Reading a nanobody interface on the chaperone NapD

The surface this nanobody covers on NapD, a chaperone from Burkholderiales, consists of several strands and their neighbouring loops, where hydrophobic side chains lie among glutamates. All structures and binding effects here are computed estimates, and none has been tested by experiment.

Target sequence: MTLPPTSGSSPPAELAPEIHIAGVLVHCRPAALARVERSVAALERAEPFQSSDDGKLVVVVESASSAGVVETIDAMRELPGVLDVSLVYQHAEPASSLEQEIDP

Starting binder: EVQLVESGGGLVQAGGSLRLSCAASGFTSSLRITYWYRQAPGKEREWVAAISLFDGTYYADSVKGRFTISRDNSKNTVYLQMNSLKPEDTAVYYCNVYELSYSLRFSSYWGQGTQVTVSS

Predicted complex (target, then binder):
């Protein structure tokens, strides 16, 4: 990723919105997999991405905030048939790099 | 090999319209975030619009209501429809694509840019 230029005297331009992405592993019993997949697909911020017949489901979560990611993970934990939900990947792009510079 | 090809720039009169295209090839996943940026001479590059993995659309205040971002998955192309163009929209426009792989890793790609010139 090429860093954008940081110099300039113009008024601050609007930065691209942070988009928070999480990869989540959902474990369920194999017999519940189809039901869990449908339930996850019904969530506003989630999309089933890959599944295996042993009851593992990879879900991609997208939100405008980290709180939205957490809420979605918590919702998945409450779905019927879900045994466990693990966050396996998290990314925010583009990051708020201007606010996270090393000190003033 | 991943390629991004931008097109649709040109010279247009104020009040006119252009449609920019960012055509992608060589990607293995359809899960992509696309940003449009622009940079005018002597100015910092600024964000214009974005379309998220799940087709959420976002716009900078300066273009809201005039520009529309959209995606055609059958052509692996993202469009920026620019209406009611103003001289201040004159810039080189760049697409920036983030692809999420099946191994849950993002890769980032930039186009070379397409010039948009709006005359009064």
């Amino acid at each position: 990723m090429t860093l954008p230029p940081t110099s300039g005297s113009s008024p601050p331009a609007e930065l691209a919105p942070e988009i928070h992405i999480a990869g989540v592993l959902v474990h369920c019993r194999p017999a519940a997999l189809a039901r869990v997949e449908r339930s996850v697909a019904a969530l506003e911020r989630a999309e089933p991405f890959q599944s295996s017949d042993d009851g593992k489901l990879v879900v991609v979560v997208e939100s405008a905030s980290s709180a939205g990611v957490v809420e979605t993970i918590d919702a998945m934990r409450e779905l019927p048939g879900v045994l466990d939900v693990s966050l396996v990947y998290q990314h925010a792009e583009p990051a708020s790099s201007l606010e996270q510079e090393i000190d003033p | 090999e991943v390629q991004l090809v931008e097109s649709g720039g040109g010279l247009v009169q104020a009040g006119g319209s252009l449609r920019l295209s960012c055509a992608a090839s060589g990607f293995t996943s359809s899960l992509r975030i696309t940003y449009w940026y622009r940079q005018a001479p002597g100015k910092e590059r600024e964000w214009v619009a974005a379309i998220s993995l799940f087709d959420g659309t976002y716009y900078a205040d300066s273009v809201k209501g005039r520009f529309t971002i959209s995606r055609d998955n059958s052509k692996n192309t993202v469009y920026l429809q620019m209406n009611s163009l103003k001289p201040e929209d004159t810039a080189v426009y760049y697409c920036n694509v983030y692809e999420l792989s099946y191994s849950l890793r993002f890769s980032s790609y930039w186009g070379q840019g397409t010039q948009v010139t709006v005359s009064s």

Numbering runs sequentially along each chain rather than following an antibody scheme. Every substitution is in the binder, and each mutant is built from and compared with the incumbent, the best design so far.

Q: Is Y to V at position 35, with S to D at position 101, predicted to strengthen or weaken the complex?

A: Weaken it. In the starting design, Y35 of CDR1 lies against target A16, E93 and P94 and hydrogen bonds to the E93 backbone, while S101 of CDR3 only grazes target F49. The mutant cannot be placed reliably, so its contacts are unknown and neither substitution can be singled out.

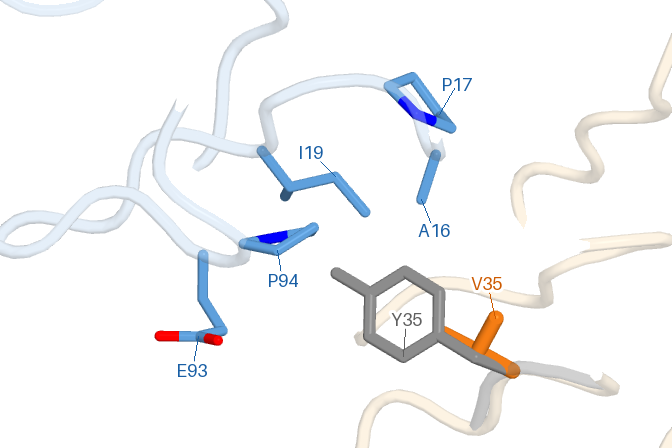
Y to V at position 35, laid onto the earlier pose near target A16, E93 and P94, with the old side chain gray, the new one orange and target residues blue. These views use one predicted model apiece and draw its polar contacts as dashes; the text counts only contacts that most of the models share.

Q: Consider F to L at position 106. Does it raise, lower or preserve predicted binding?

A: Preserves it. This CDR3 phenylalanine touches target I21, Y89 and H91. Leucine keeps I21 and H91 and trades Y89 for E93, so the ring appears dispensable. The starting design remains the incumbent.

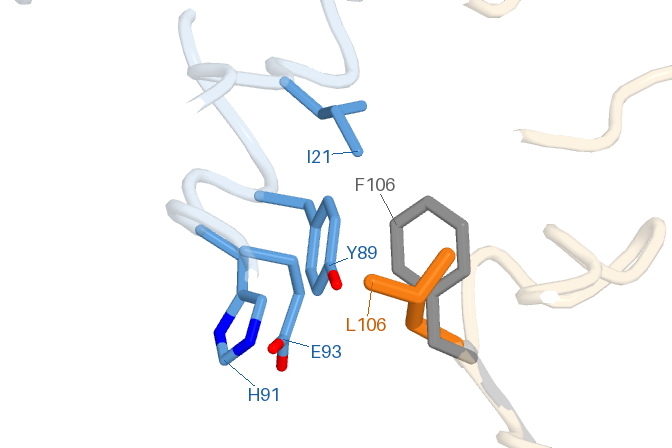
F to L at position 106, with target I21, Y89, H91 and E93.

Q: Is the mutant with L to P at position 104 a predicted improvement over the incumbent?

A: No, it's a step backward. L104 of CDR3 rests against target F49 and Y89, and with proline no dependable pose emerges. Proline may both remove that packing and constrain the loop.

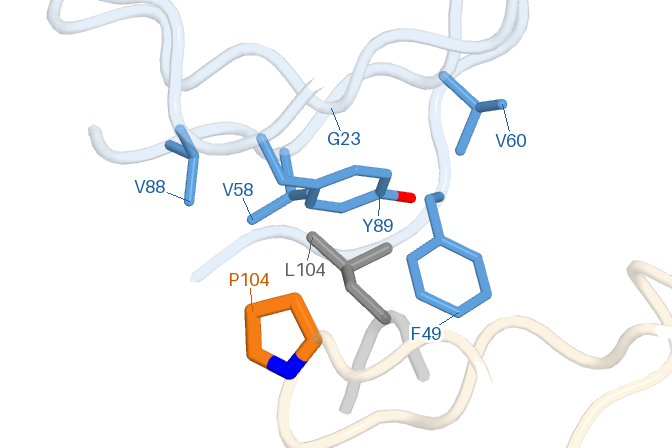
L to P at position 104, near target F49, V58 and Y89.

Q: Would I regret ordering S to R at position 30 with Y to E at position 98?

A: No, predicted binding improves. S30 of CDR1 has no lasting contact, whereas arginine forms a salt bridge with target E47 and a hydrogen bond to the backbone of target P48. In CDR3, E98 still touches target E93 but replaces tyrosine's hydrogen bond with a close like charge. Binder I33 also gains contact with E93. The arginine's chemistry looks more favorable, but the gain belongs to the pair, and both carry forward.

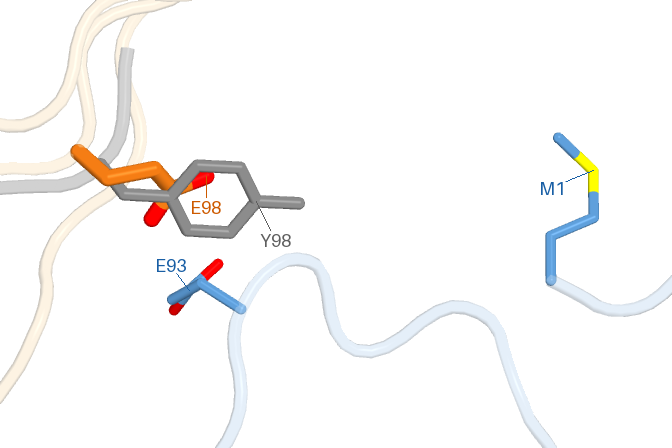
Y to E at position 98, with target M1 and E93.

Q: Does E to K at position 98 strengthen or weaken the modelled complex?

A: Strengthens it. Lysine keeps the packing against target E93 and turns the like-charge encounter into a salt bridge, which probably explains the gain. K98 joins the incumbent.

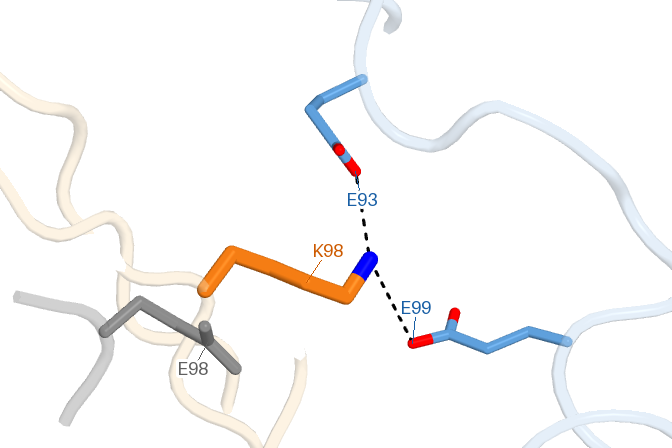
E to K at position 98, with target E93 and E99.

Q: Consider F to L at position 106 again, now alongside R30 and K98. What happens to predicted binding?

A: It rises. Here F106 touches target I21, H91 and E93, and leucine retains only E93. Elsewhere, binder L100 gains packing with target Y89, and binder D61 with target E14. The smaller residue may let the binder settle differently. A substitution that was neutral in another background now carries forward.

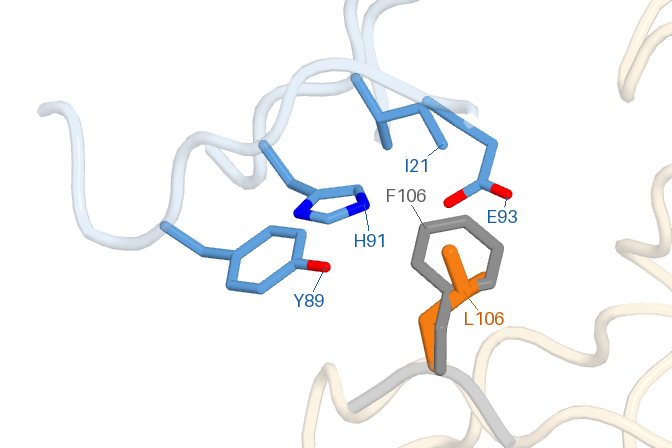
F to L at position 106, near target I21, Y89, H91 and E93.

Q: Does R to N at position 30, with F to K at position 54, improve on the incumbent?

A: No, it's a large predicted step backward. N30 loses arginine's links to target E47 and P48. F54 of CDR2 lies across target R45, A46, E47, V60 and E62; lysine replaces that packing with a salt bridge to E47 and hydrogen bonds involving A46 and E62. The pose shifts. The new polar contacts apparently cannot offset what the pair loses.

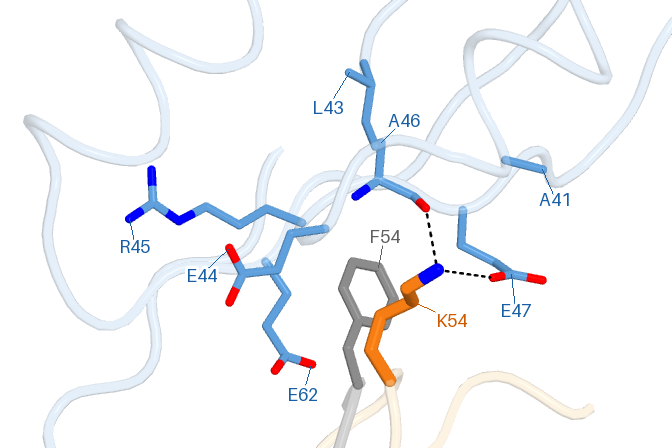
F to K at position 54, near target R45, A46, E47 and E62.

Q: Would I regret ordering Y to F at position 35 with S to Y at position 101?

A: Probably; predicted binding gets much worse. F35 keeps target A16 and E93 and adds P94, while Y101, like serine, only brushes target F49. Yet the binder moves, losing contacts that include the backbone hydrogen bond from its Y102 to target Q50. Either the missing hydroxyl or the added bulk could be responsible.

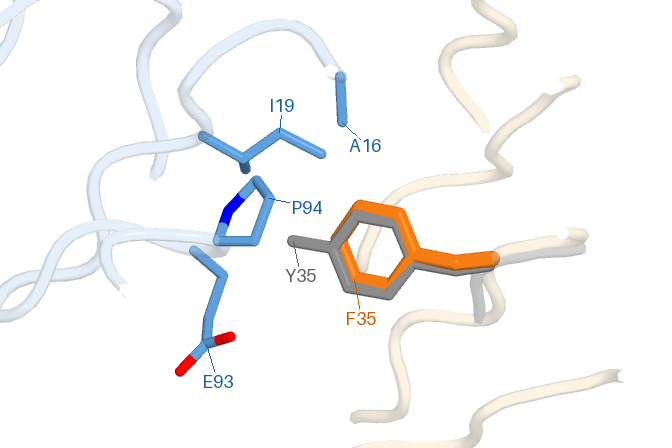
Y to F at position 35, with target A16, E93 and P94.

Q: Is R to Y at position 30 expected to strengthen or weaken the complex?

A: Neither. Tyrosine gives up the salt bridge to target E47 and the bond to P48, but hydrogen bonds to E47 and lies against both it and target F49. A positive charge thus seems optional if the side chain engages this patch another way. R30 stays.

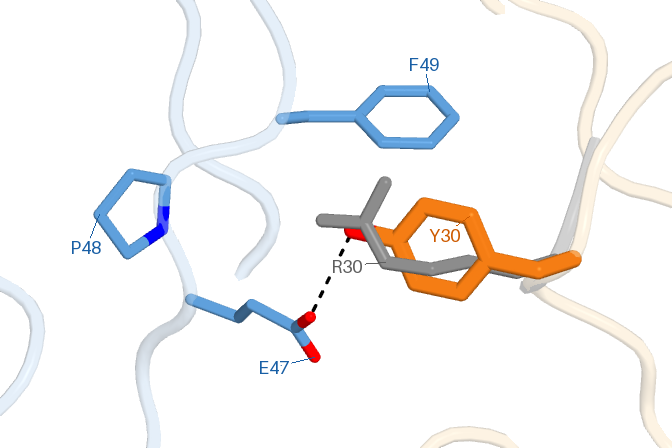
R to Y at position 30, with target E47, P48 and F49.

Q: Consider K to G at position 98. Does it raise, lower or preserve predicted binding?

A: Lowers it sharply. Glycine loses both the salt bridge and the packing with target E93. Tyrosine, glutamate and lysine all reach that residue, suggesting that reach matters as well as charge, though glycine may also loosen the backbone.

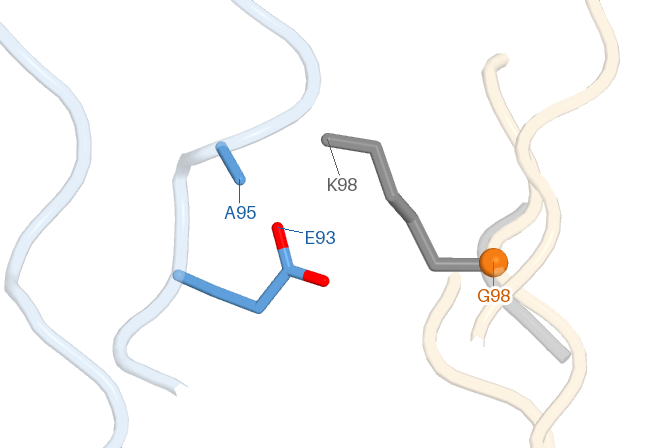
K to G at position 98, near target E93 and A95.

Q: Is Y to F at position 102 a predicted improvement?

A: No, it's on par. Either ring at this CDR3 position sits against target F49 and Q50, and the backbone hydrogen bond to Q50 survives. The hydroxyl appears to add little, and the incumbent keeps Y102.

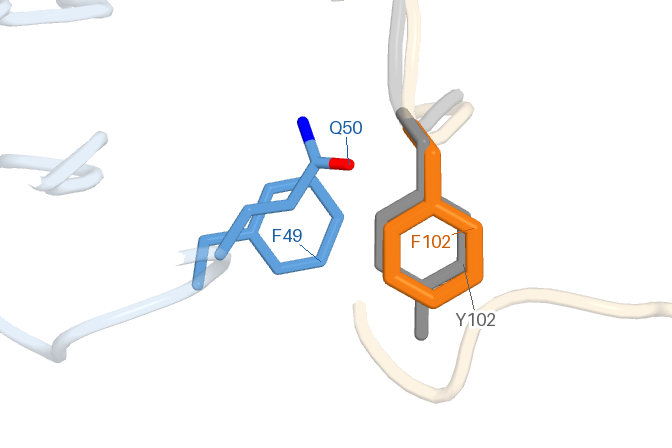
Y to F at position 102, with target F49 and Q50.

Q: Is F to L at position 54 something I'd regret ordering?

A: Not really; predicted binding is about unchanged. Leucine still covers target R45, A46, E47 and E62, losing V60 but adding a backbone hydrogen bond to E62. Nonpolar bulk seems sufficient here without a ring. F54 stays.

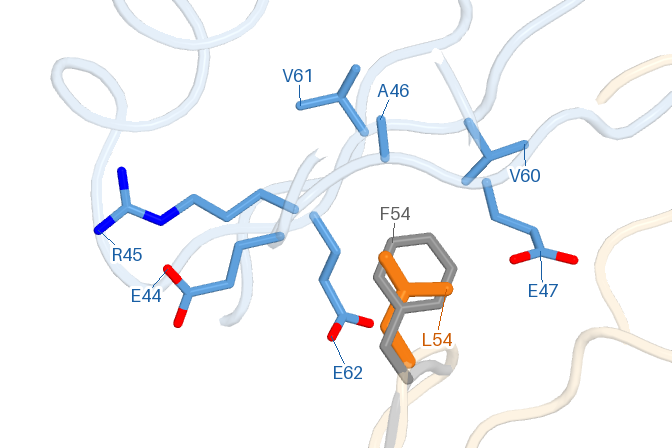
F to L at position 54, near target R45, A46, E47, V60 and E62.

Q: Does Y to V at position 35, on its own, strengthen or weaken the modelled complex?

A: Weakens it greatly. Valine loses target A16 and E93 and only grazes A95. The pose shifts, and binder Y102 loses its bond to target Q50. Valine is probably too short to stand in for tyrosine, although the earlier mutant containing phenylalanine cautions against assuming that size is everything.

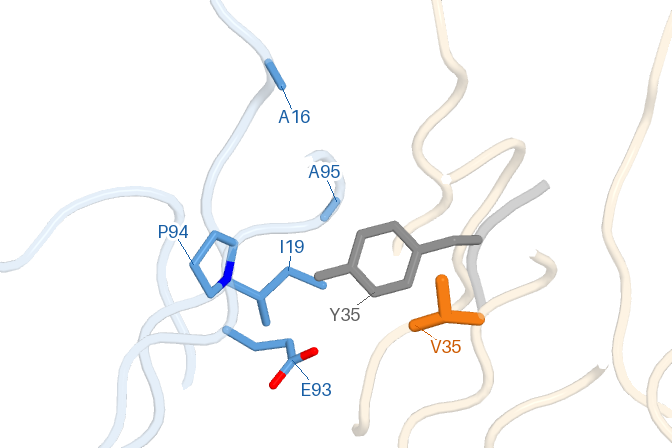
Y to V at position 35, near target A16, E93 and A95.

Q: Consider Y to H at position 35 with L to V at position 100. Where does predicted binding go?

A: Far down. H35 hydrogen bonds to target E93 but loses tyrosine's packing on A16 and E93. In CDR3, L100 sits against target V60 and Y89, whereas valine only skims target I21, F49 and V60. The binder shifts, plausibly because two contacts are thinned at once; their separate costs are unknown.

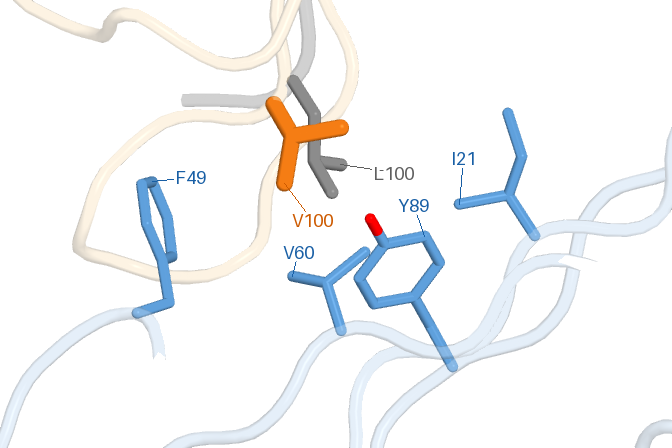
L to V at position 100, near target I21, F49, V60 and Y89.

Q: Is the mutant with I to F at position 33 an improvement over the incumbent?

A: No, it's predicted to be far worse. This CDR1 residue trades target E93 for I19 and I21, and binder L53 loses its packing with target E62. A ring against two isoleucines looks reasonable, so the contacts do not readily explain so large a drop.

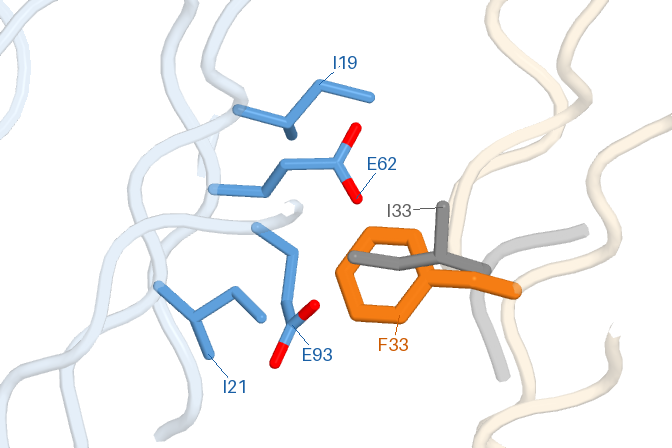
I to F at position 33, with target I19, I21, E62 and E93.

Q: Would I regret ordering L to P at position 53 with Y to L at position 102?

A: Probably; predicted binding falls steeply. L53 of CDR2 contacts target I21 and E62 and makes a backbone hydrogen bond to E62. Proline, which has no backbone NH to donate, merely brushes E62. L102 keeps target F49 but loses both packing and bonding with Q50. The pose shifts, and either loss could contribute.

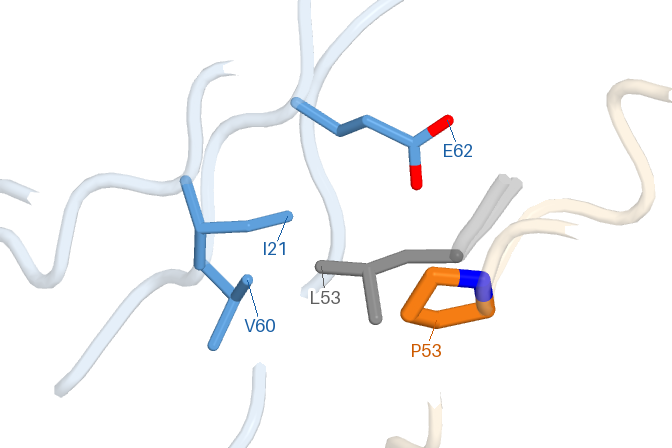
L to P at position 53, near target I21, V60 and E62.

Q: Is S to M at position 101 expected to strengthen or weaken the complex?

A: Neither. Methionine, like serine, hardly meets target F49, so the extra length seems to find little to grip. S101 stays.

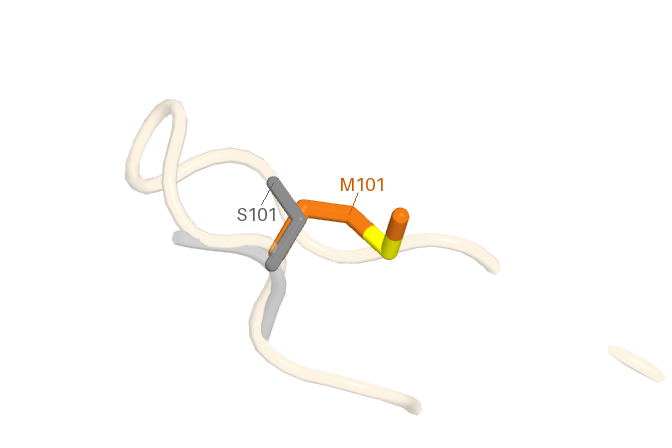
S to M at position 101, with no target residue close enough to be drawn.

Q: Consider S to R at position 103. Does it raise, lower or preserve predicted binding?

A: Lowers it greatly. Neither residue holds a contact with the target from this CDR3 position, so the effect is presumably indirect. The pose shifts: binder R32 gains a salt bridge to target E47, while binder R30 loses its bond to target P48 and binder L31 leaves target F49 and V60.

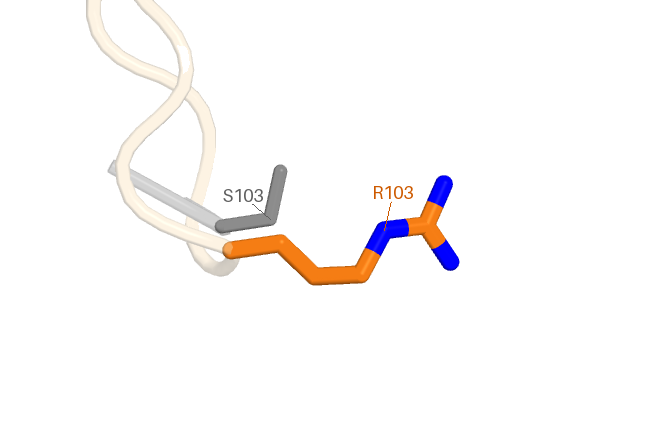
S to R at position 103, with no target residue close enough to be drawn.

Q: Is S to E at position 29, with R to Q at position 30, a predicted improvement?

A: No, it's a step backward. E29 loses serine's faint touch on target F49, and Q30 keeps neither of arginine's links to target E47 and P48. Losing those links and adding negative charge near E47 are both plausible causes.

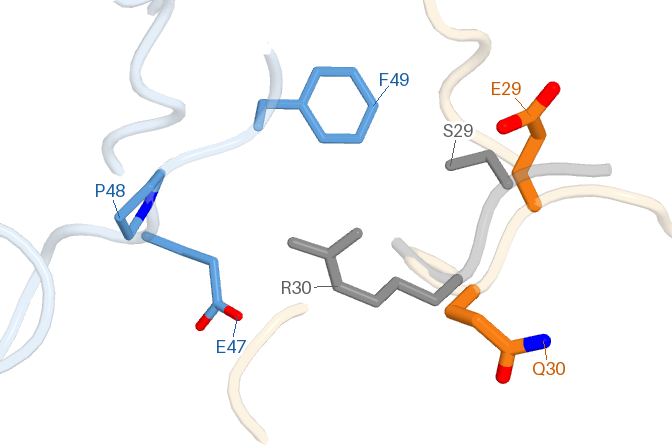
R to Q at position 30 and S to E at position 29, near target E47, P48 and F49.

The best design overall carries S to R at position 30, Y to K at position 98 and F to L at position 106. It is predicted to bind far better than the start, with a confidently modelled interface.

Final binder: EVQLVESGGGLVQAGGSLRLSCAASGFTSRLRITYWYRQAPGKEREWVAAISLFDGTYYADSVKGRFTISRDNSKNTVYLQMNSLKPEDTAVYYCNVKELSYSLRLSSYWGQGTQVTVSS

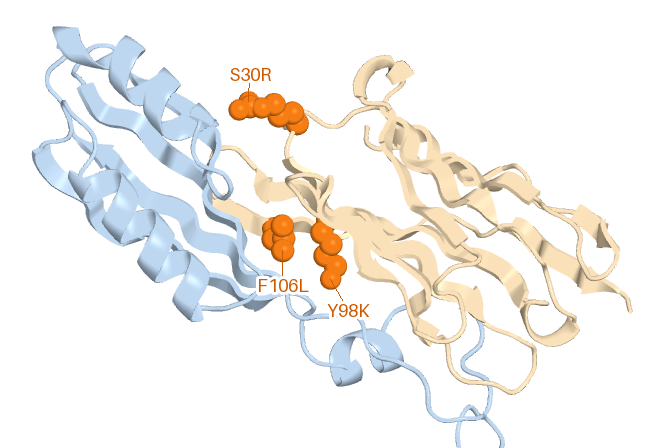
The final complex, with the target pale blue, the binder pale orange and the side chains that differ from the start as orange spheres.

The predictions favor a binder that meets the target's glutamates with suitable partners: lysine at position 98 for E93, and arginine or tyrosine at position 30 for E47. They favor keeping binder Y35 against target A16 and E93, isoleucine at 33, and leucine at 106 once R30 and K98 are present. Binder L31, L53, L100 and L104 cover the hydrophobic patch of target I21, F49, V58, V60 and Y89. Position 54 accepts phenylalanine or leucine, and position 102 either tyrosine or phenylalanine. Framework W47, never varied, lies along target E14 to P17.

The single substitutions to avoid, by these predictions, are valine at 35, glycine at 98, phenylalanine at 33, arginine at 103 and proline at 104. Proline at 53, lysine at 54 and valine at 100 are suspect, but appear only in pairs. Positive charge seems to help where it reaches a glutamate while leaving the surrounding packing and pose intact.